# Designing a nanobody against a mycobacterial cupin

Our target was a Cupin 2 conserved barrel domain-containing protein from Mycobacterium, possibly just one domain of it. The site lay across several strands and their neighboring loops.

Target sequence: MHFQPDDIPSLTPDHGSGGMRSIRAGATNMEIGYSWCRTPVDTGPFYKGLPDDTCPCDHYGYVKSGSFRVIYTDGSQELIEDGSVYFIPKGHHFIYDEACELIEFNPHDQLQQLMQHFNVELAKVAEEGDVDSYKPKR

Starting nanobody: QVQLQESGGGLVQPGGSLRLSCAASGFTFTIRSERWYRQAPGEEREFVAFIKIRSGRTNYADSVKGRFTISRDNGKNTLYLQMNSLKPEDTAVYFCVAVLNNSTISWGQGTQVTVSS

The two are predicted to dock like this:
């Protein structure tokens, strides 16, 4: 099986900042995803209420274009640039300082946990109009 | 460990030019790529340009393409940003960034560029 990005189901409403598309790879515990970010975003606020206020999903991926920063629970950082393959264990958040496109492979059960929470937080941002609280402050 | 030191910022008129420099020291053989970012007061940090050390491949933000040129003197371990046709919108603190072969990053302290009549 194979997918073009536009044929993968969307997981998130398009609010201009970015989006996530993902599809379960058959009956496996893996999802095949495409994510993009158009404007600068700090994802940290979206994780409030999850364990340690961080992402509960492991990410395996490839940066198709751009870059992003990973902030770990100990405050350490990585910058993962285009052409990189990566593994990011749970317990993190992302900062997008530039437009970015990712191909990600995520555990299905962990991604479902994340998306249930994340969609609640995105709905709050859309209802309240407080997009600026998620812009990078550095 | 890698340390970065920017220089070359200052005040310039619209339409003018500046050249920023970023000298790298320490374990410079670990640098995989270098980047320029900028941040205006009260605004988000913005990607400007990058260069990959090994291939020399470059990329630019759309807002600066055709006006700015990133380059590097590998012998001096010095990154440059030639900024031409400067606009008031280019006013910001400019940061150089080194991405190391273990994916960690080093930030410079920043240099102020002000484009004003």
């Amino acid at each position: 099986m194979h997918f073009q990005p536009d044929d993968i189901p969307s997981l998130t409403p398009d609010h201009g900042s970015g989006g996530m598309r993902s599809i379960r790879a058959g009956a496996t515990n893996m999802e095949i995803g495409y994510s993009w970010c158009r404007t600068p975003v700090d994802t940290g606020p979206f994780y409030k209420g999850l364990p340690d206020d961080t992402c509960p999903c492991d990410h395996y991926g490839y940066v198709k274009s751009g870059s992003f920063r990973v902030i770990y629970t100990d405050g350490s950082q990585e910058l993962i640039e285009d052409g990189s393959v990566y593994f990011i264990p749970k317990g993190h958040h992302f900062i997008y300082d530039e437009a970015c496109e990712l191909i990600e492979f995520n555990p299905h059960d962990q991604l479902q946990q994340l998306m249930q929470h994340f969609n609640v937080e995105l709905a709050k941002v859309a209802e309240e109009g407080d997009v600026d609280s998620y812009k990078p402050k550095r | 460990q890698v340390q970065l030191q920017e220089s070359g910022g200052g005040l310039v008129q619209p339409g003018g030019s500046l050249r920023l420099s970023c000298a790298a020291s320490g374990f410079t053989f670990t640098i995989r790529s270098e980047r320029w970012y900028r941040q205006a007061p009260g605004e988000e940090r913005e990607f400007v340009a990058f260069i990959k050390i090994r291939s020399g491949r470059t990329n630019y933000a759309d807002s600066v393409k055709g006006r700015f040129t990133i380059s590097r003197d590998n012998g001096k371990n010095t990154l440059y940003l030639q900024m031409n046709s400067l606009k008031p919108e280019d006013t910001a603190v400019y940061f150089c960034v080194a991405v190391l072969n273990n994916s960690t990053i080093s930030w410079g302290q920043g240099t102020q560029v002000t484009v004003s009549s």

Numbering runs sequentially along each chain, without an antibody scheme. All structures here were computed, and the effects on binding were predicted from them rather than measured.

The site offered acidic target residues, E81, D82 and E98, alongside hydrophobic L79. At the start, the nanobody's CDR1 and CDR2 faced the acids, its CDR3 lay against L79, and its framework reached the target's C-terminal tail. Each mutant was built on the best design so far and compared with it.

## R32T/T104D

Our first mutant, R32T/T104D, scored below the starting design. In CDR1, R32 had formed a salt bridge with target E81, while T104 in CDR3 only grazed target Q77. Threonine gave up the charge, and aspartate brought an acid toward an acidic site. Either could have hurt, but the mutant's pose was too uncertain to tell.

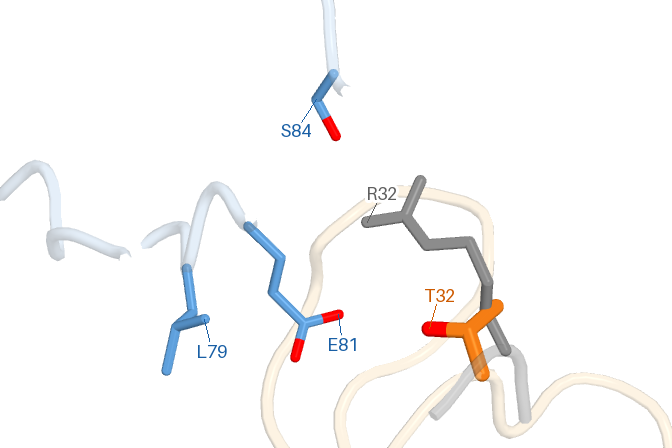
R32T near target L79, E81 and S84, with the old side chain gray, the new one orange and target residues blue. Dashes in these pictures mark polar contacts in a single prediction; the discussion ignores those that don't recur across predictions.

## R32N/R35L

R32N/R35L was predicted to bind more weakly. Both CDR1 arginines had paired with target E81, and R35 also reached target E98 and rested against L79. The model could not place this mutant reliably, perhaps because neither replacement could balance those acids.

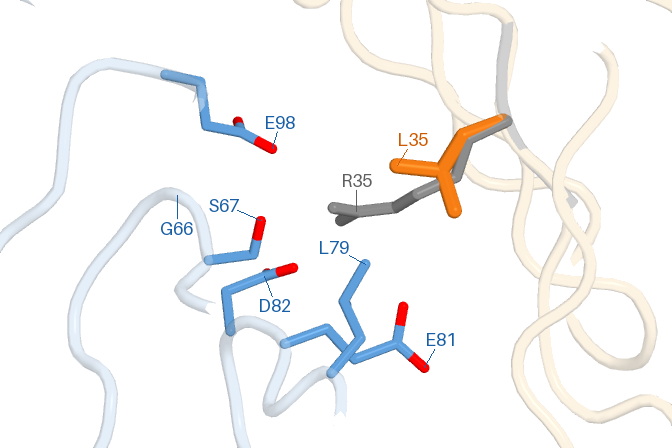
R35L, laid onto the earlier pose, near target L79, E81 and E98.

## R35G/F50G

With R35G/F50G, predicted affinity fell, and no dependable pose emerged. Glycine removed the side chain that had bridged target E81 and E98, along with a CDR2 ring that skimmed target D82. Two glycines may also have loosened the nanobody's own strands.

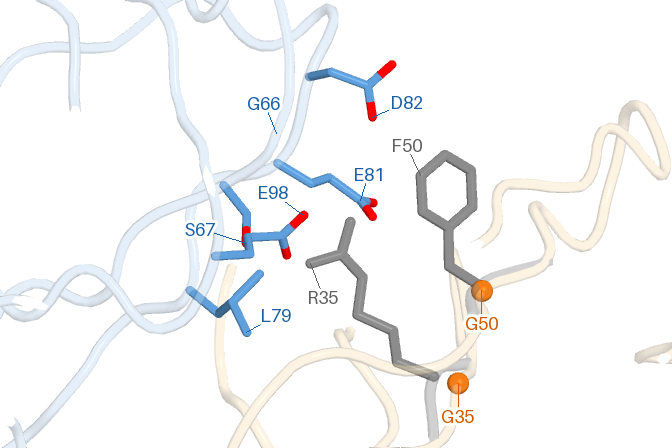
R35G/F50G, laid onto the earlier pose, near target E81, D82 and E98.

## R35V/V99L

R35V/V99L was expected to reduce affinity. Both original residues, R35 in CDR1 and V99 in CDR3, had touched target L79. The replacements were hydrophobic, which might suit a leucine, but neither could supply arginine's salt bridges. The binding geometry remained unresolved, and we still had our starting design.

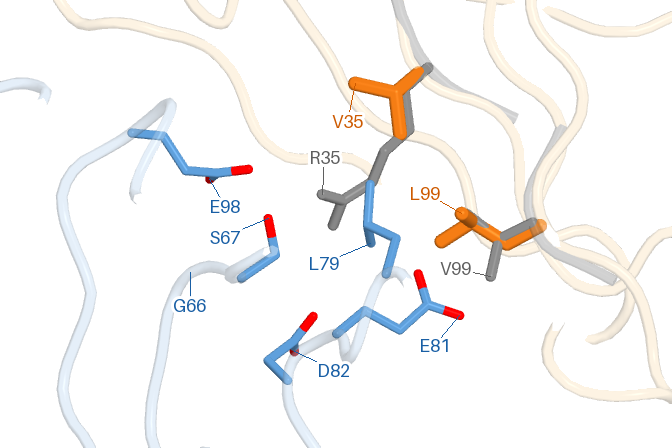
R35V/V99L, laid onto the earlier pose, near target L79, E81 and E98.

## F50A/R57K

F50A/R57K scored above the starting design and became the best design so far. Both mutations lay in CDR2. Alanine gave up the ring's faint contact with target D82, while lysine preserved the salt bridge that R57 had made to that residue. The ring was apparently dispensable, though these contacts did not explain the gain.

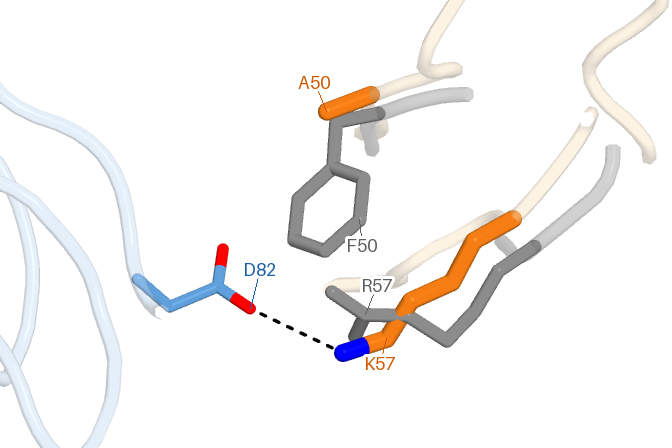
F50A/R57K beside target D82.

## K52R/V99Y

Predicted affinity fell sharply with K52R/V99Y. In CDR2, K52 had held target D82 through both a salt bridge and a hydrogen bond to its backbone, and V99 had nestled against target L79. Arginine kept the charge, but both replacements were bulkier. Crowding was one possible cause, with no trustworthy pose to confirm it.

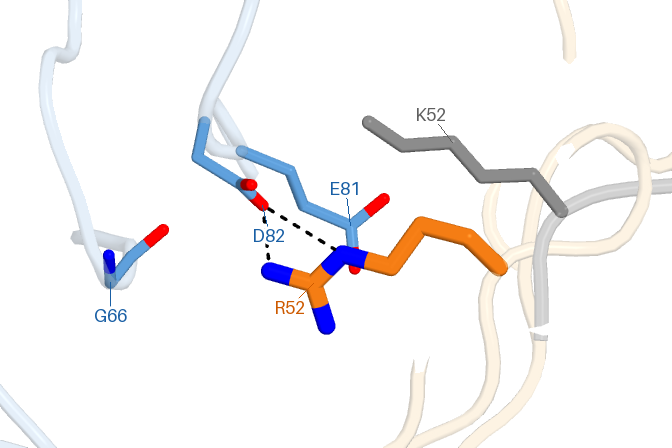
K52R near target G66, E81 and D82.

## S103G/I105M

S103G/I105M, both in CDR3, was predicted to bind more tightly, so we carried it forward. Glycine lost serine's contact with target E78 but kept the backbone-to-backbone hydrogen bond with target L79. By now I105 had been lying against target R69, Q77, E78 and L79, and methionine retained only L79.

Elsewhere, the nanobody's R32 gained a hydrogen bond to the backbone of target L79, and its E44 left target P40. Perhaps the more flexible residues let the loop settle better, but we could not credit either alone.

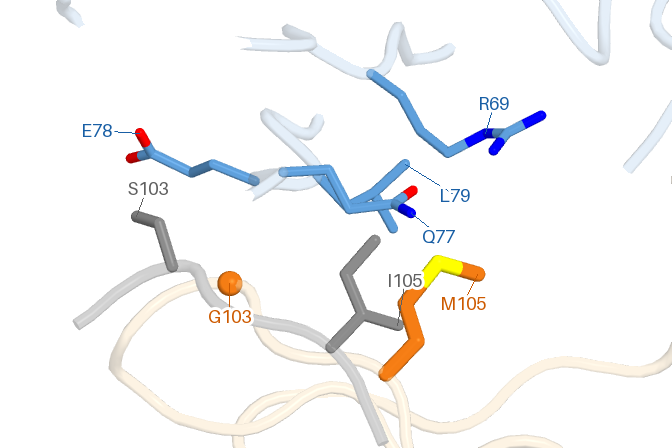
S103G/I105M beside target R69, Q77, E78 and L79.

## S33R/K52N

S33R/K52N scored far below the best design so far and could not be positioned with confidence. S33 in CDR1 had hydrogen-bonded to target E81, and K52 had gripped target D82. The mutant added a positive charge at one position and removed one at the other, so we could not yet separate their effects.

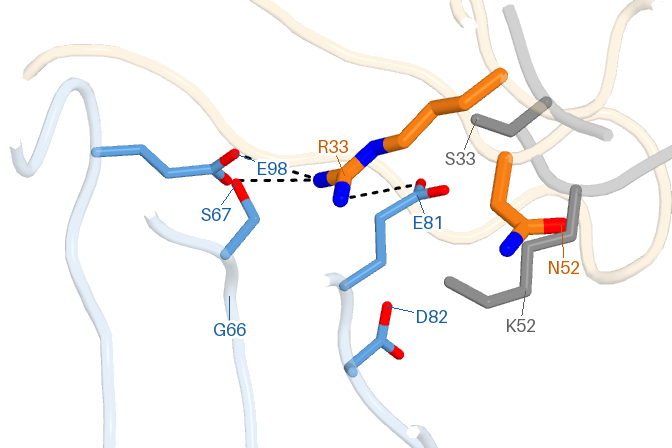
S33R/K52N near target E81, D82 and E98.

## N59K/G103I

N59K/G103I was expected to reduce affinity greatly. N59 in CDR2 had hydrogen-bonded to target D82, and the backbone of G103 had paired with target L79. Although lysine suited an acid in principle, it was much longer, and branched isoleucine may have strained the backbone pairing. No clear pose was available to test either idea.

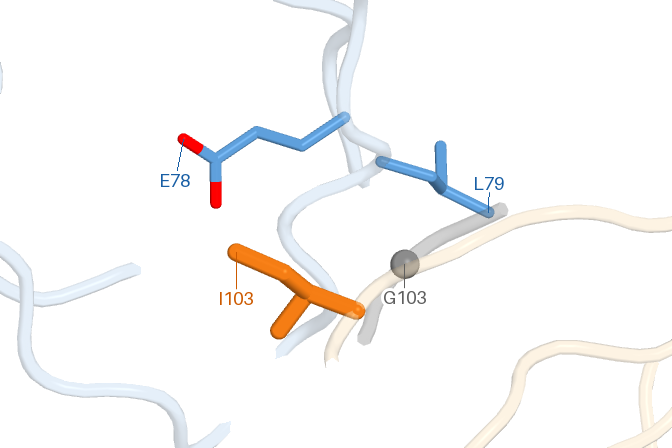
G103I beside target E78 and L79.

## R35T/G103A

R35T/G103A was predicted to bind much more weakly, with its placement uncertain. R35 had been hydrogen-bonding to target S67, touching L79 and bridging E81 and E98, a span that short, neutral threonine could hardly cover. That fitted the other replacements of R35, although alanine might also have disturbed the pairing of G103 with target L79.

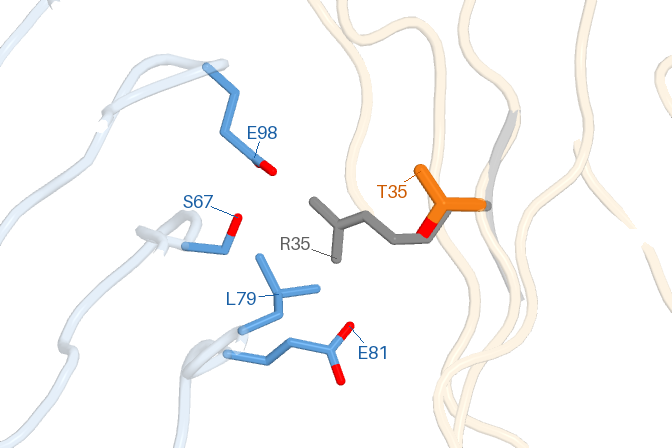
R35T, laid onto the earlier pose, near target S67, L79, E81 and E98.

## S33R/N102D

With S33R/N102D, predicted affinity rose substantially, giving us a new best design so far. Where serine had hydrogen-bonded to target E81, arginine formed salt bridges with E81, D82 and E98. It also lay against target S67 and hydrogen-bonded to the backbone of G66. In CDR3, N102 had only brushed target E78, whereas D102 made a backbone hydrogen bond to target Q77.

The pose shifted too. The nanobody's R35 left target L79 and E81 and settled against E98, while its R32 lost the hydrogen bond to L79. In the framework, Y37 bonded to the backbone of target D97, and F47 reached target P40.

A long cation amid clustered acids was an appealing explanation, though D102 may have contributed. Remember that S33R had fared badly alongside K52N, so its value seemed to depend on the accompanying residues.

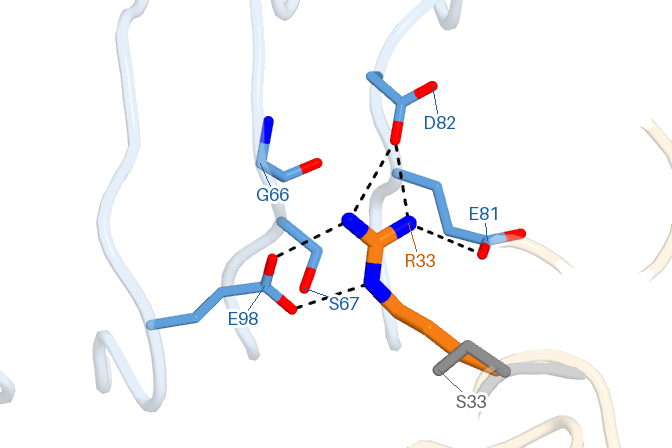
S33R, with the old binder laid onto the new pose, among target G66, S67, E81, D82 and E98.

## K52L/L100S

K52L/L100S scored well below that design. Leucine kept K52's contact with target E81 but, having no side-chain donor, lost the hydrogen bond to the backbone of target D82. The nanobody's R33 also let go of target G66. Position 100 in CDR3 hardly met target L79 before or after, so the visible damage pointed toward K52L, without isolating it.

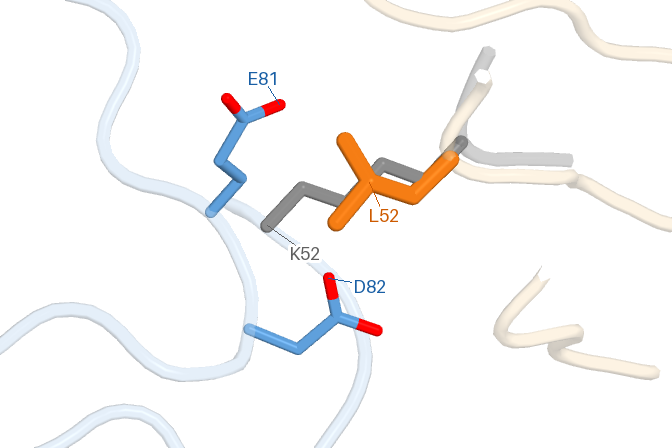
K52L beside target E81 and D82.

## A50D/L100V

A50D/L100V was predicted to bind far more weakly, and the model found no convincing pose. A50 had sat at the fringe of target E98, and L100 at the fringe of target L79. Aspartate would have put like charges close together, a plausible penalty, though shortening L100 might also have altered CDR3.

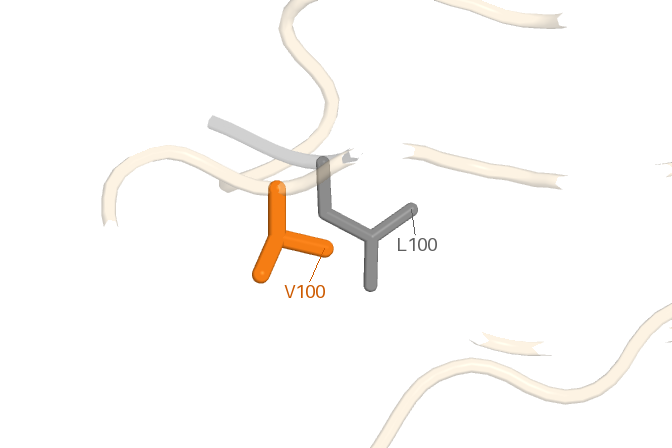
L100V, with no target residue close enough to be drawn.

## R33T/N59L

Predicted affinity dropped steeply with R33T/N59L. Threonine touched and hydrogen-bonded to target E81 but lost arginine's salt bridges and its contacts with target G66 and S67. Leucine abandoned the hydrogen bonds that N59 had been making to target E98 and the backbone of A99.

The pose moved, restoring salt bridges from the nanobody's R35 and K52 to target E81 and D82, respectively, and bringing its V99 against E81. Meanwhile, the recent gains of its R35, Y37 and F47 vanished. This partial reversal suggested that R33, N59 or both had supported the newer arrangement.

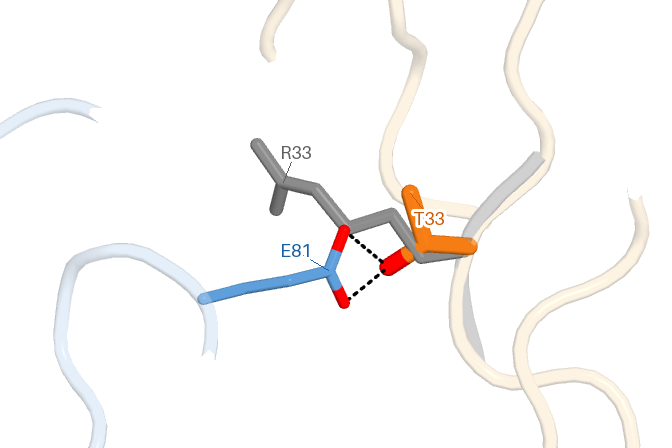
R33T, with the old binder laid onto the new pose, beside target E81.

## R33G/L100E

R33G/L100E was expected to reduce affinity markedly, and its pose was unreliable. Glycine removed the side chain linking target E81, D82 and E98. Glutamate added a negative charge where L100 had just skimmed target L79. Both mutations probably worsened the charge match.

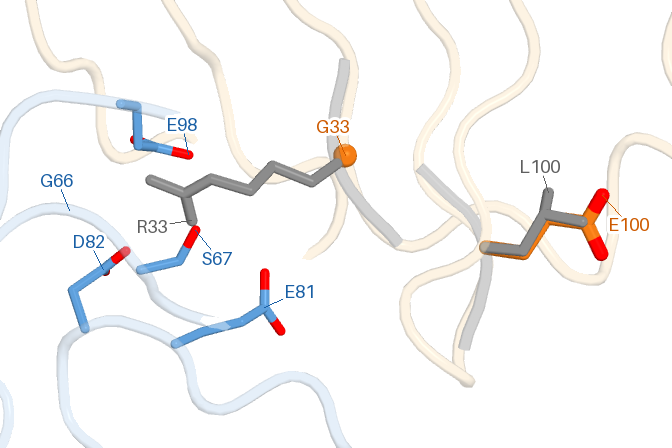
R33G/L100E, laid onto the earlier pose, near target E81, D82 and E98.

## R32N/G103T

R32N/G103T scored far below the best design so far, without a settled pose. Asparagine could not preserve R32's salt bridge to target E81. G103 had been lightly touching target R69, Q77 and L79, and threonine may have crowded that space or restricted the loop.

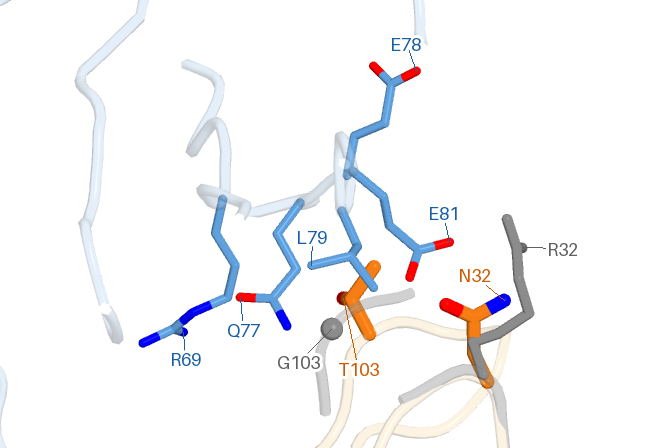
R32N/G103T, laid onto the earlier pose, near target R69, Q77, L79 and E81.

## R33K/D102E

R33K/D102E was predicted to bind much more weakly, although it preserved both charges. Lysine lacked the broad guanidinium group with which R33 had engaged the target's acids and the G66 backbone. Glutamate lengthened the residue that had made a backbone hydrogen bond to target Q77. The pose was doubtful, but charge alone appeared insufficient at one or both positions.

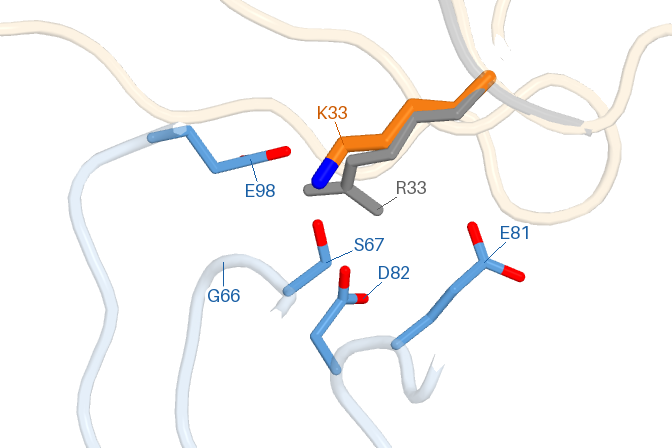
R33K, laid onto the earlier pose, near target G66, E81, D82 and E98.

## The design with S33R/F50A/R57K/N102D/S103G/I105M

The best design overall combined the three retained pairs of mutations. It scored far above the start, with a moderately confident predicted interface.

Final nanobody: QVQLQESGGGLVQPGGSLRLSCAASGFTFTIRRERWYRQAPGEEREFVAAIKIRSGKTNYADSVKGRFTISRDNGKNTLYLQMNSLKPEDTAVYFCVAVLNDGTMSWGQGTQVTVSS

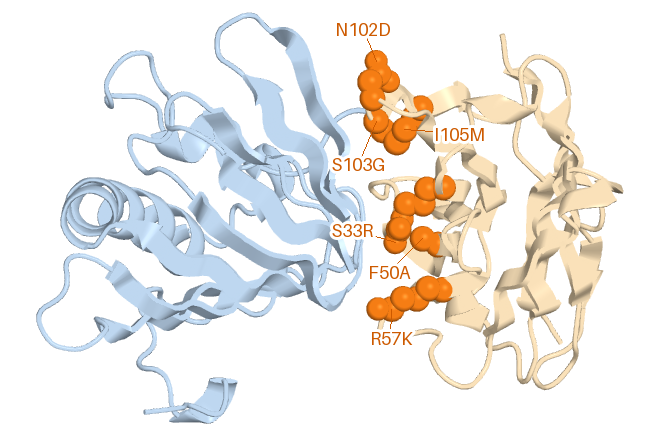
The final complex, with the target pale blue, the binder pale orange and side chains that differ from the start as orange spheres.

So what did this target want? Because mutations came in pairs, the preferences were inferences. Above all, the predictions favored arginines at nanobody positions 32, 33 and 35, facing the target's acidic cluster of E81, D82 and E98. They also favored lysine at 52, donating a hydrogen bond to the target's D82 backbone, and polar asparagine at 59, bonding to target E98 and A99. Small, neutral alanine suited position 50, and lysine at 57 ended up bonded to the backbone of target K64.

In CDR3, the favored combination had compact, hydrophobic V99 against target L79, D102 beside target Q77, glycine at 103 and methionine at 105. The framework completed the interface, notably Y37 at target D97, F47 against target P40, E98 and A99, and D62 paired with target R38.

The predictions argued against neutralizing the CDR1 arginines, replacing K52 or L100, adding bulk at 99 or 103, and placing an acid at 50 next to target E98. Even charge-preserving swaps called for caution, since side-chain shape and reach seemed to matter as well.